# Side-chain swaps in a nanobody against a bacterial ferredoxin-type protein

The target is a bacterial 4Fe-4S ferredoxin-type domain-containing protein.

Target sequence: MGAERPAGEKEAPVKKGFVITETCIGCGKCARVCPQQCVEPGTPYRIAQEHCLHCGLCFENCPVLAIERRNEK

Starting nanobody, numbered sequentially along the chain: QVQLVESGGGLVQAGDSLRLSCAASGLTDSILQEGWFRQAPGREREFVASIRIANGETYGTDSVKGRFAISRDNAKNTMYLQMNSLKPEDTAVYYCAAAVRLGSYSYELYWGQGTQVTVSS

Here is the predicted structure of the unmutated complex.
């Protein structure tokens, strides 16, 4: 069983950062801890990638492990 | 750099108990949080429960609260899922996962290969 890829993402080397997957329960912890305030409500919550500095606080604080790191491919 | 191996799955009858294990190896001091997920045939993988390594804080999905308990033996780097009062709808492949910080700005989510749990009526 491999990890599920988010819809619309390409495997190009420019795909770096954190993605909130469909596992998200909508708790909002990621938005509250984000120092750039770039995480927006939704189903799932969404990171505005253009403002993200990749600090990882959202990843560290997600209680349901819904956030994945994307690396260039 | 982290390997996870599930064990303890099997075929049981409704109402039975089963304990799953997830043994972690490799860079285990870098694990922040571990969790259990499950995937039934034809369904998407769903979160079951998680445990934060540093403080032991747990979270569990509503459908299993009161029936499943997550725990961890930090000395053995082994996470457990105690499953009580099993129902046929708990039938799934159960996966463990680990959220790992490898360094500044370096984070990864690691997965095990899964263990099958089948609950007959």
């Amino acid at each position: 069983m491999g990890a599920e890829r988010p819809a619309g993402e390409k495997e190009a080397p420019v795909k770096k950062g954190f993605v909130i997957t469909e596992t998200c329960i909508g708790c909002g912890k990621c938005a509250r801890v984000c120092p750039q305030q770039c995480v927006e409500p939704g189903t799932p919550y969404r990171i505005a990638q253009e403002h993200c500095l990749h600090c990882g606080l959202c990843f560290e604080n997600c209680p349901v492990l819904a956030i994945e790191r994307r690396n260039e491919k | 750099q982290v390997q996870l191996v599930e064990s303890g799955g099997g075929l049981v009858q409704a109402g039975d108990s089963l304990r799953l294990s997830c043994a972690a190896s490799g860079l285990t001091d870098s694990i922040l949080q571990e969790g259990w997920f499950r995937q039934a045939p034809g369904r998407e993988r769903e979160f079951v429960a998680s445990i934060r390594i540093a403080n032991g804080e747990t979270y569990g999905t509503d459908s299993v609260k009161g029936r499943f308990a997550i725990s961890r033996d930090n000395a053995k780097n082994t996470m457990y899922l105690q499953m009580n009062s099993l129902k046929p709808e708990d039938t799934a492949v159960y996966y463990c996962a680990a959220a790992v910080r490898l360094g500044s700005y370096s984070y990864e989510l690691y997965w095990g290969q899964g263990t099958q749990v089948t609950v007959s009526s």

All structures and binding outcomes described here come from computational prediction, and none has been measured.

## CDR3 and the target surface around F59

The first design introduces G35Q/Y107K into the nanobody and is a far poorer predicted binder than the starting sequence. In the starting complex, binder Y107 in CDR3 rests against target F18, G56, F59 and E60, and hydrogen-bonds to E60 and the backbone of C55. Binder G35, in CDR1, just grazes target L65. The variant cannot be placed reliably on the target, so its contacts are unknown. Glutamine may crowd L65, or lysine may be a poor substitute for the ring. The starting sequence remains the current lead.

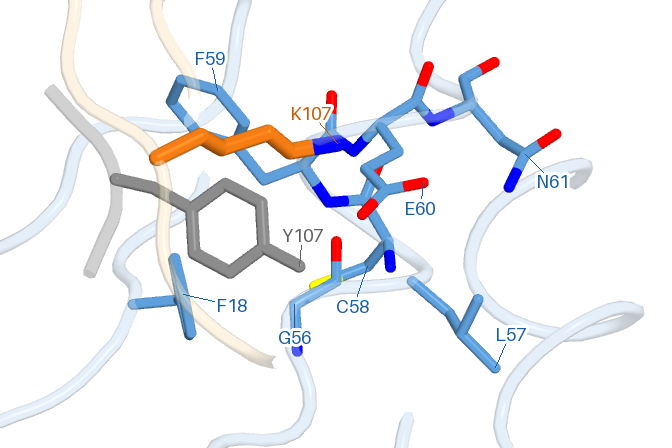
Y107K overlaid on the earlier pose near target F18, G56, F59 and E60, with the old side chain in gray, the new one in orange and target residues in blue. Only one of the repeated predictions is pictured each time, with dashes for its possible hydrogen bonds; some don't hold up in repeat predictions, and the text doesn't count them.

With Y107L/E108G, the ranking is essentially unchanged, and the swaps are not kept. Leucine preserves the packing against target F18, G56 and F59, but gives up the tyrosine's hydrogen bonds and its contact with E60. Binder E108 has only glancing contacts to lose. Elsewhere, binder A99 separates from target L65, and binder Y105 from target H54 and C55. These losses do not explain the level outcome, though it suggests that position 107 need not be aromatic.

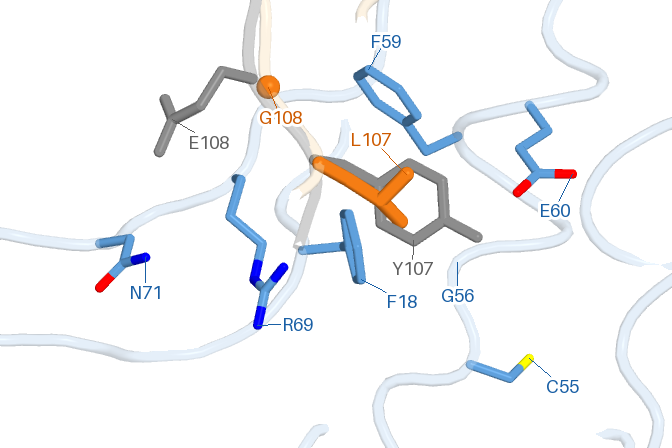
Y107L/E108G beside target F18, C55, G56, F59, E60 and R69.

The next design, A99D/L109K, is predicted to bind more tightly and becomes the current lead. Both swaps lie in CDR3. Aspartate at 99 lies against target F59 and L65, as alanine does. At 109, leucine's packing on target L65 gives way to lysine contacts with F59 and E68 and hydrogen bonds to the backbone of L65 and I67. Binder Q33 also gains a hydrogen bond to the target's F59 backbone, and binder Y59 reaches target P63. Lysine plausibly suits this site because its carbon chain can lie along a ring while its amino group reaches backbone carbonyls, but its contribution cannot be separated from that of D99.

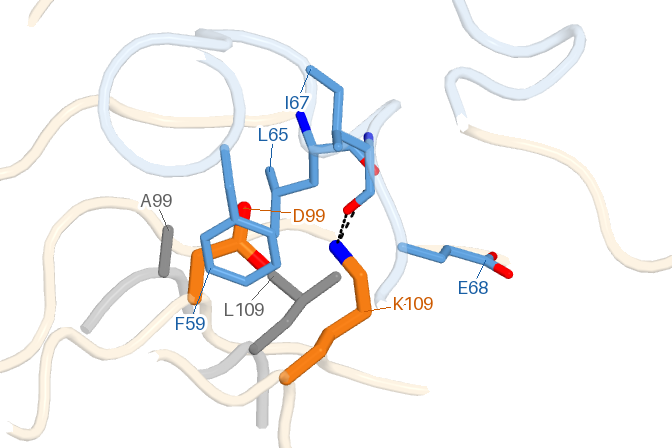
A99D/L109K with target F59, L65, I67 and E68.

Y105R/Y107P ranks worse than the new lead. Binder Y105 sits against target C55, whereas arginine finds no lasting partner. Proline at 107 still touches target F18, G56 and F59, but loses the side-chain hydrogen bond to E60. Having no amide hydrogen, it also forfeits the backbone hydrogen bond that Y107 makes to target R69 in this lead. Binder R101 picks up a bond to the target's C55 backbone, while several contacts gained in the previous design disappear. Either swap could account for the decline.

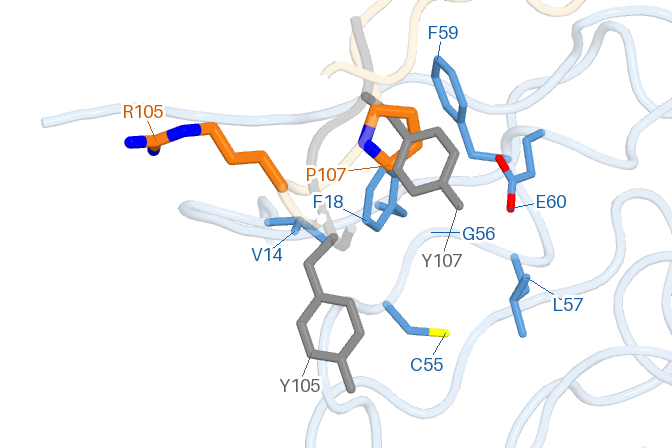
Y105R/Y107P near target F18, C55, G56, F59 and E60.

On its own, Y107N is also expected to hurt. Asparagine keeps a hydrogen bond to target E60 and touches F18 and F59, but the packing on G56 and E60 and the backbone bond to R69 are lost. Binder R101 settles against E60, evidently without compensating. The short side chain may be unable to hold E60 while also covering the surface beside it.

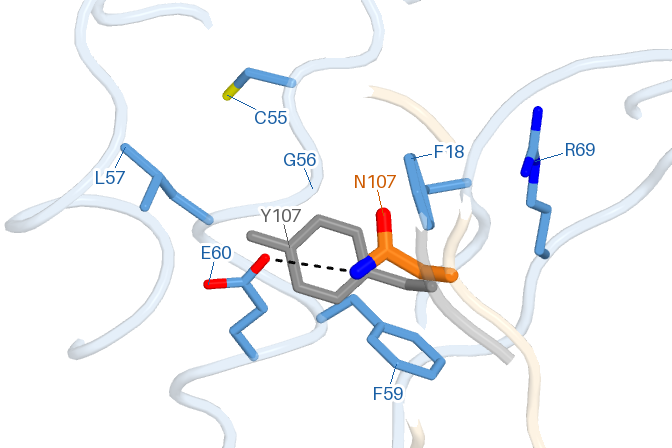
Y107N among target F18, G56, F59, E60 and R69.

## CDR1, CDR2 and the target's C62–L65 loop

The predicted effect of S50Y, in CDR2, is strongly negative. In the current lead, the small serine hydrogen-bonds to the backbone of target P63, and with tyrosine no dependable binding arrangement emerges. Both residues carry a hydroxyl, but tyrosine holds it much farther out, on a rigid ring. The likely explanation is that the binder approaches this loop too closely to accommodate that bulk.

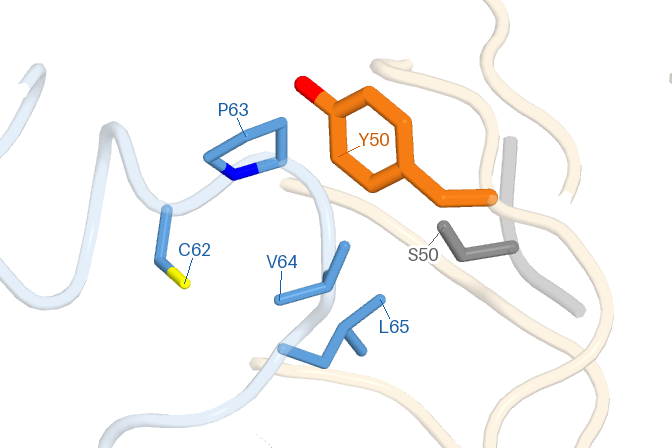
S50Y beside target C62, P63, V64 and L65.

G35F/S106G likewise ranks far worse. Binder G35 lies at the edge of target L65, and binder S106 has no consistent contact with the target. The variant's position is too uncertain to interpret. A second large residue at 35 accompanying such a result suggests limited room there, although glycine at 106 could also loosen CDR3.

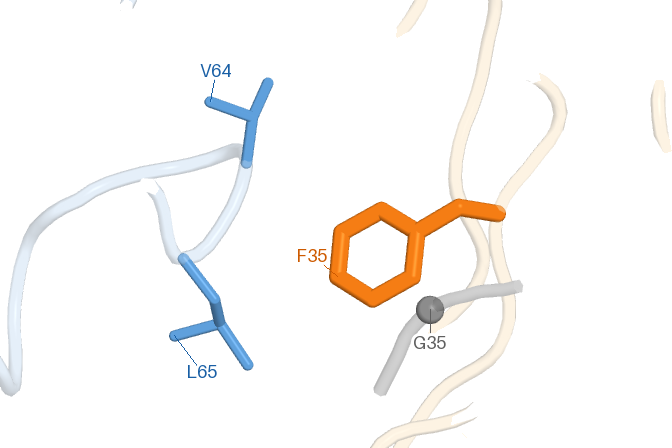
G35F next to target V64 and L65.

A54S, in CDR2, makes no appreciable difference to predicted binding and is not carried forward. Neither alanine nor serine engages the target in any sustained way, so the added hydroxyl has no partner across the interface.

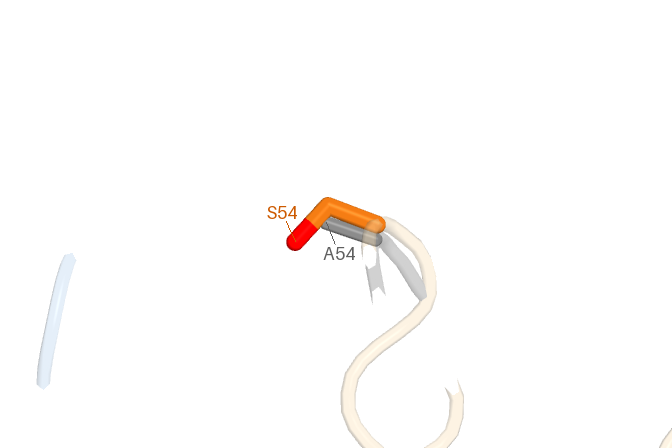
A54S, with no target residue close enough to be drawn.

Combining S50R/Y59W gives a much poorer predicted binder. Arginine at 50 retains a hydrogen bond to the target's P63 backbone and adds packing against P63 and L65. Tryptophan at binder position 59 keeps the tyrosine's contacts with target I25 and V64 but loses P63, and binder Q33 loses its bond to the target's F59 backbone. The contacts change too little to explain so large a drop. Crowding by the enlarged side chains is one possibility, consistent with S50Y.

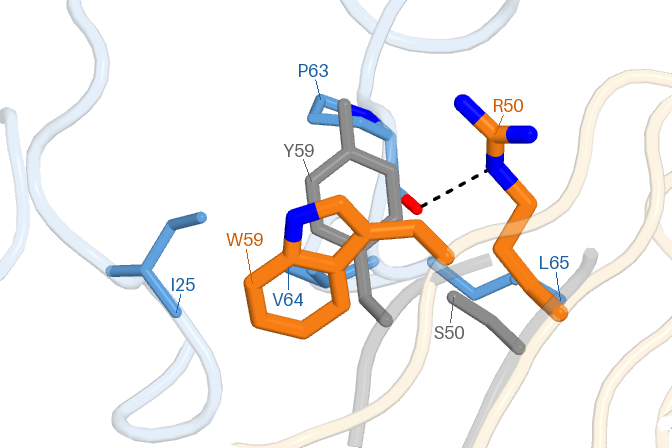
S50R/Y59W against target I25, P63, V64 and L65.

Q33L/V100W is predicted to bind more weakly. Binder Q33, in CDR1, hydrogen-bonds to the backbone of target F59 and C62 and leans on L65. Leucine cannot make those bonds and instead touches P63 and L65. At 100, in CDR3, tryptophan only brushes target F59, just as valine does. Leucine may cover too little of the loop to repay the lost bonds, or the tryptophan may impose a cost of its own.

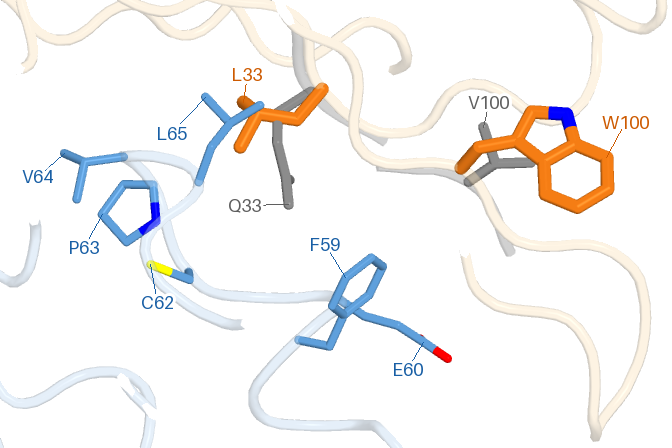
Q33L/V100W near target F59, C62, P63 and L65.

For Y59R/A98D, the predicted effect is negative. Arginine at binder position 59 still meets target I25 and P63, but loses V64 and brings a positive charge close to target K29. Aspartate at 98, in CDR3, remains as marginal to target L65 as alanine is, and the salt bridge between binder R101 and target E60 disappears. Repulsion from K29 is a plausible cause, as is a new charge near the hydrophobic L65.

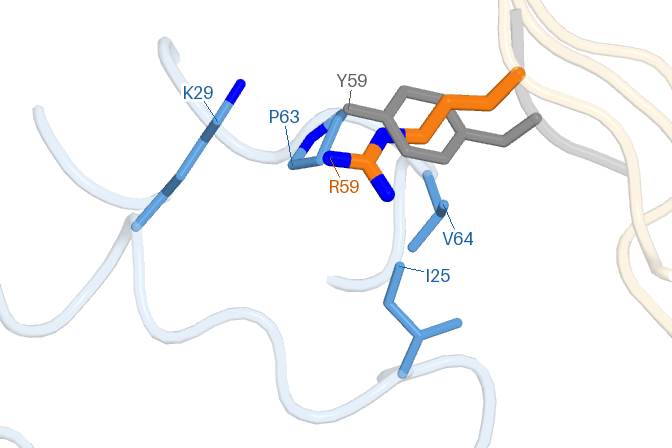
Y59R with target I25, K29, P63 and V64.

## CDR3 positions 106 to 109

Y107H/K109L ranks far worse than the current lead. Histidine reproduces the tyrosine's contacts, including the hydrogen bonds to target E60 and R69. Leucine at 109 touches target F59 and L65, but loses E68 and the bonds to the L65 and I67 backbone. Binder Q33, F47 and Y59 also lose contacts, with target F59, T23 and P63 respectively. The pattern points toward the missing lysine, particularly since D99 stays in place, although a cost from histidine cannot be excluded.

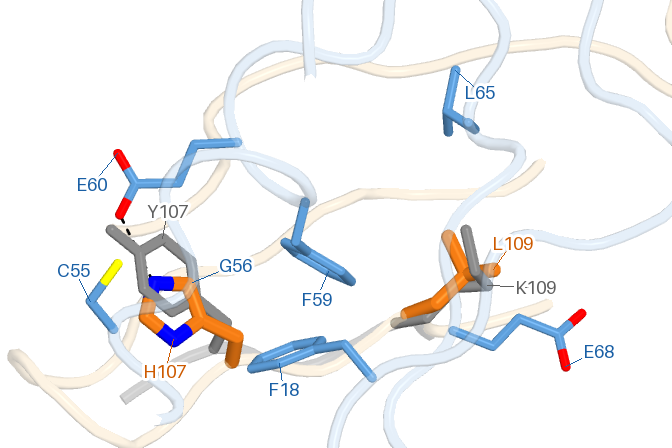
Y107H/K109L among target F18, F59, E60, L65 and E68.

The design carrying S106G/E108Y is predicted to bind much more weakly. In the current lead, binder E108 forms a salt bridge with target R69, which tyrosine cannot replace, while binder S106 stays clear of the target. No credible complex is obtained for the variant. The earlier E108G design was tolerated, but its parent lacked this salt bridge. S106G has now appeared in two designs with unresolved binding arrangements, so added loop flexibility is an equally reasonable suspect.

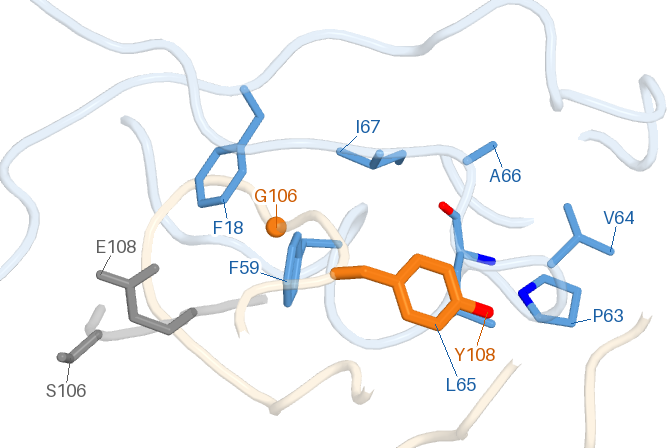
S106G/E108Y overlaid on the earlier pose, with target F18, F59, L65 and I67.

S106E/Y107Q is a better predicted binder and takes over as the current lead. Glutamate at 106, like serine, has no steady target partner. Glutamine at 107 gives up target F18 but keeps the packing on G56, F59 and E60 and the hydrogen bonds to E60 and R69, and it adds a bond to the C55 backbone. Binder R101 also comes to rest against E60. Glutamine is one methylene longer than asparagine, which may let it link C55 and E60 while covering the surface between them. An indirect contribution from E106 remains possible.

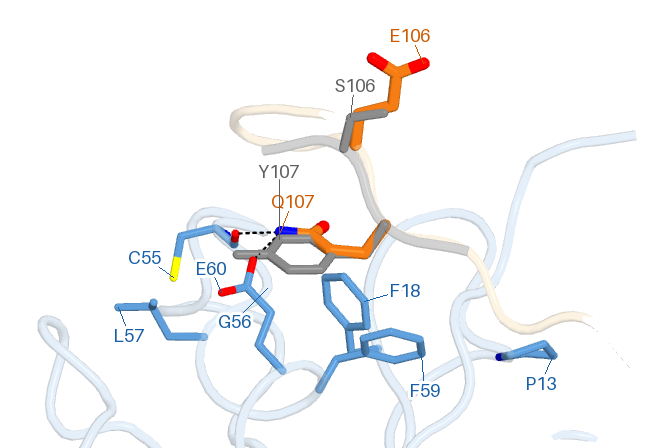
S106E/Y107Q beside target F18, C55, G56, F59 and E60.

## CDR1 and CDR2 along target E60 to L65

Shortening a CDR1 side chain with L32A is expected to hurt. Leucine lies against target E60, which alanine scarcely reaches. New hydrogen bonds form from binder Q33 to the E60 backbone and from binder R52 to target N61, but binder Q107 no longer packs against E60 and binder Y59 leaves target P63. This single swap suggests that nonpolar cover for the glutamate's carbon chain is worth more here than the added polar contacts.

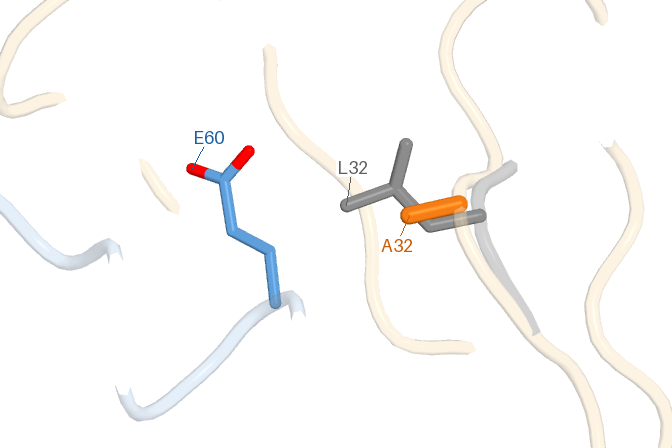
L32A next to target E60.

S50W/Y59K ranks far worse. The swaps remove the serine that bonds to the target's P63 backbone and the tyrosine that covers P63 and V64, and the variant has no trustworthy placement. Every enlargement tried at 50 has now accompanied a large predicted loss. Lysine at 59 could add to it by approaching target K29, as arginine does.

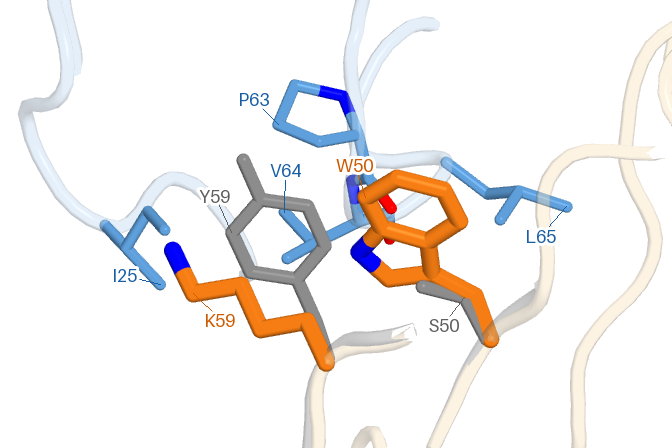
S50W/Y59K overlaid on the earlier pose near target I25, P63, V64 and L65.

G35A/R52K yields a poorer predicted binder. Alanine at 35 makes fuller contact with target L65 than glycine does. Lysine at 52, in CDR2, loses the arginine's hydrogen bond to the target's E60 backbone and only skims E60 and N61, while binder Y59 loses target P63. The missing bond may matter, or even a methyl group at 35 may shift the fit, and this design cannot distinguish the two.

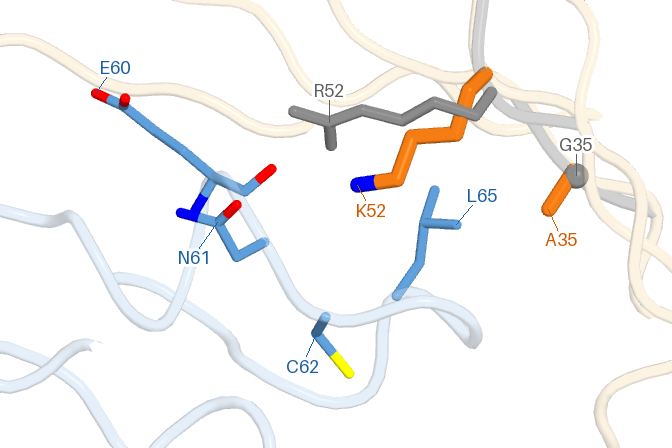
G35A/R52K with target E60, N61, C62 and L65.

With L32T/A97F, the predicted effect is strongly negative. Threonine shortens the binder side chain that covers target E60, and phenylalanine replaces an alanine at the base of CDR3 that hardly reaches target L65. The resulting complex is too uncertain to read. Less cover for E60 would echo L32A, and a ring at 97 might additionally crowd L65 or disturb the nanobody's own packing.

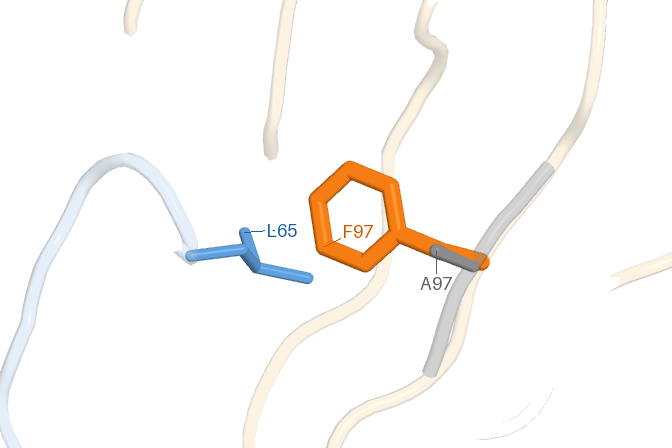
A97F overlaid on the earlier pose beside target L65.

Q33F is predicted to bind more tightly and becomes the current lead. Glutamine's hydrogen bonds to the backbone of target F59 and C62 are replaced by a ring lying across N61, C62, P63 and L65. The gain comes even though binder R52 loses its bond to the E60 backbone and binder Y59 loses target P63. As the only swap, phenylalanine can take the credit. Its broad, flat face probably covers this loop more fully than the leucine of Q33L/V100W, which reaches only P63 and L65.

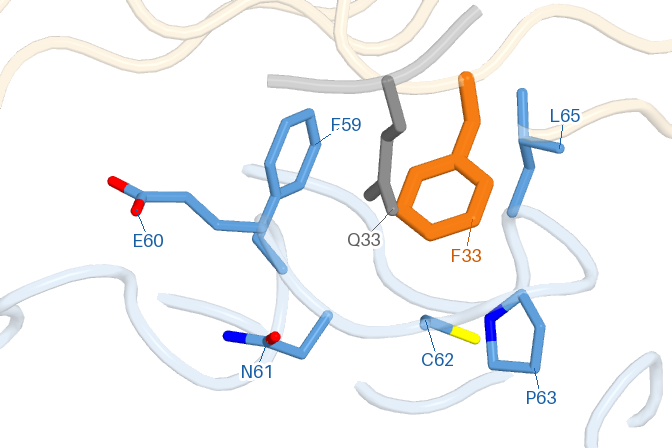
Q33F against target F59, N61, C62, P63 and L65.

## The interface as a whole

The best design overall carries Q33F/A99D/S106E/Y107Q/L109K. It ranks far better than the starting nanobody, and its interface is predicted with confidence.

Final sequence: QVQLVESGGGLVQAGDSLRLSCAASGLTDSILFEGWFRQAPGREREFVASIRIANGETYGTDSVKGRFAISRDNAKNTMYLQMNSLKPEDTAVYYCAADVRLGSYEQEKYWGQGTQVTVSS

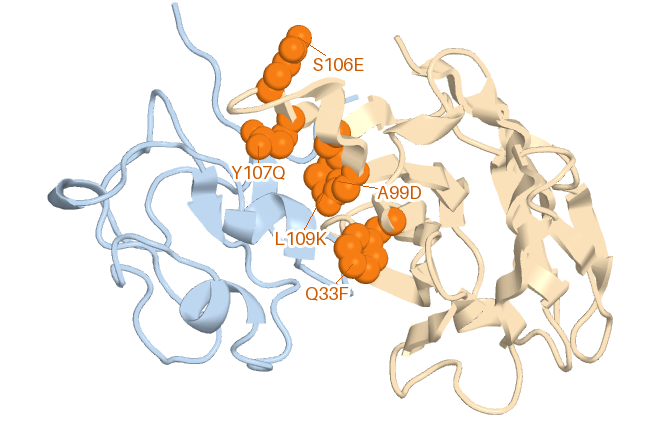
The whole final complex, with the target in pale blue, the binder in pale orange and side chains that differ from the start as orange spheres.

Over the target's N61–L65 loop, the predictions favor broad nonpolar cover with small residues alongside. Binder F33 supplies the best-supported contact, accompanied by framework F37 on target L65, framework F47 on T23 and V64, and binder Y59 on I25 and V64. Position 50 appears to need a small hydrogen-bonding residue such as serine, and glycine remains the safest choice at 35.

Around target E60, the predictions favor a mixture of packing and polar contacts: a leucine-sized side chain at binder 32, a salt bridge from binder R101, and a residue at 107 long enough to hydrogen-bond while covering target G56 and F59. Glutamine fills that role in the best design, with binder Y105 nearby on target H54 and C55. Toward the target's I67–R69 strand, the favored arrangement has binder K109 bonding to the L65 and I67 backbone and binder E108 pairing with R69. Binder D99 and E106 are retained, but neither has been tested alone.

The predictions argue most directly against bulk at binder position 50, alanine at 32 and asparagine at 107. Evidence from paired swaps also cautions against large residues at 35 or 97, a positive charge at binder 59 near target K29, glycine at 106, and the removal of K109.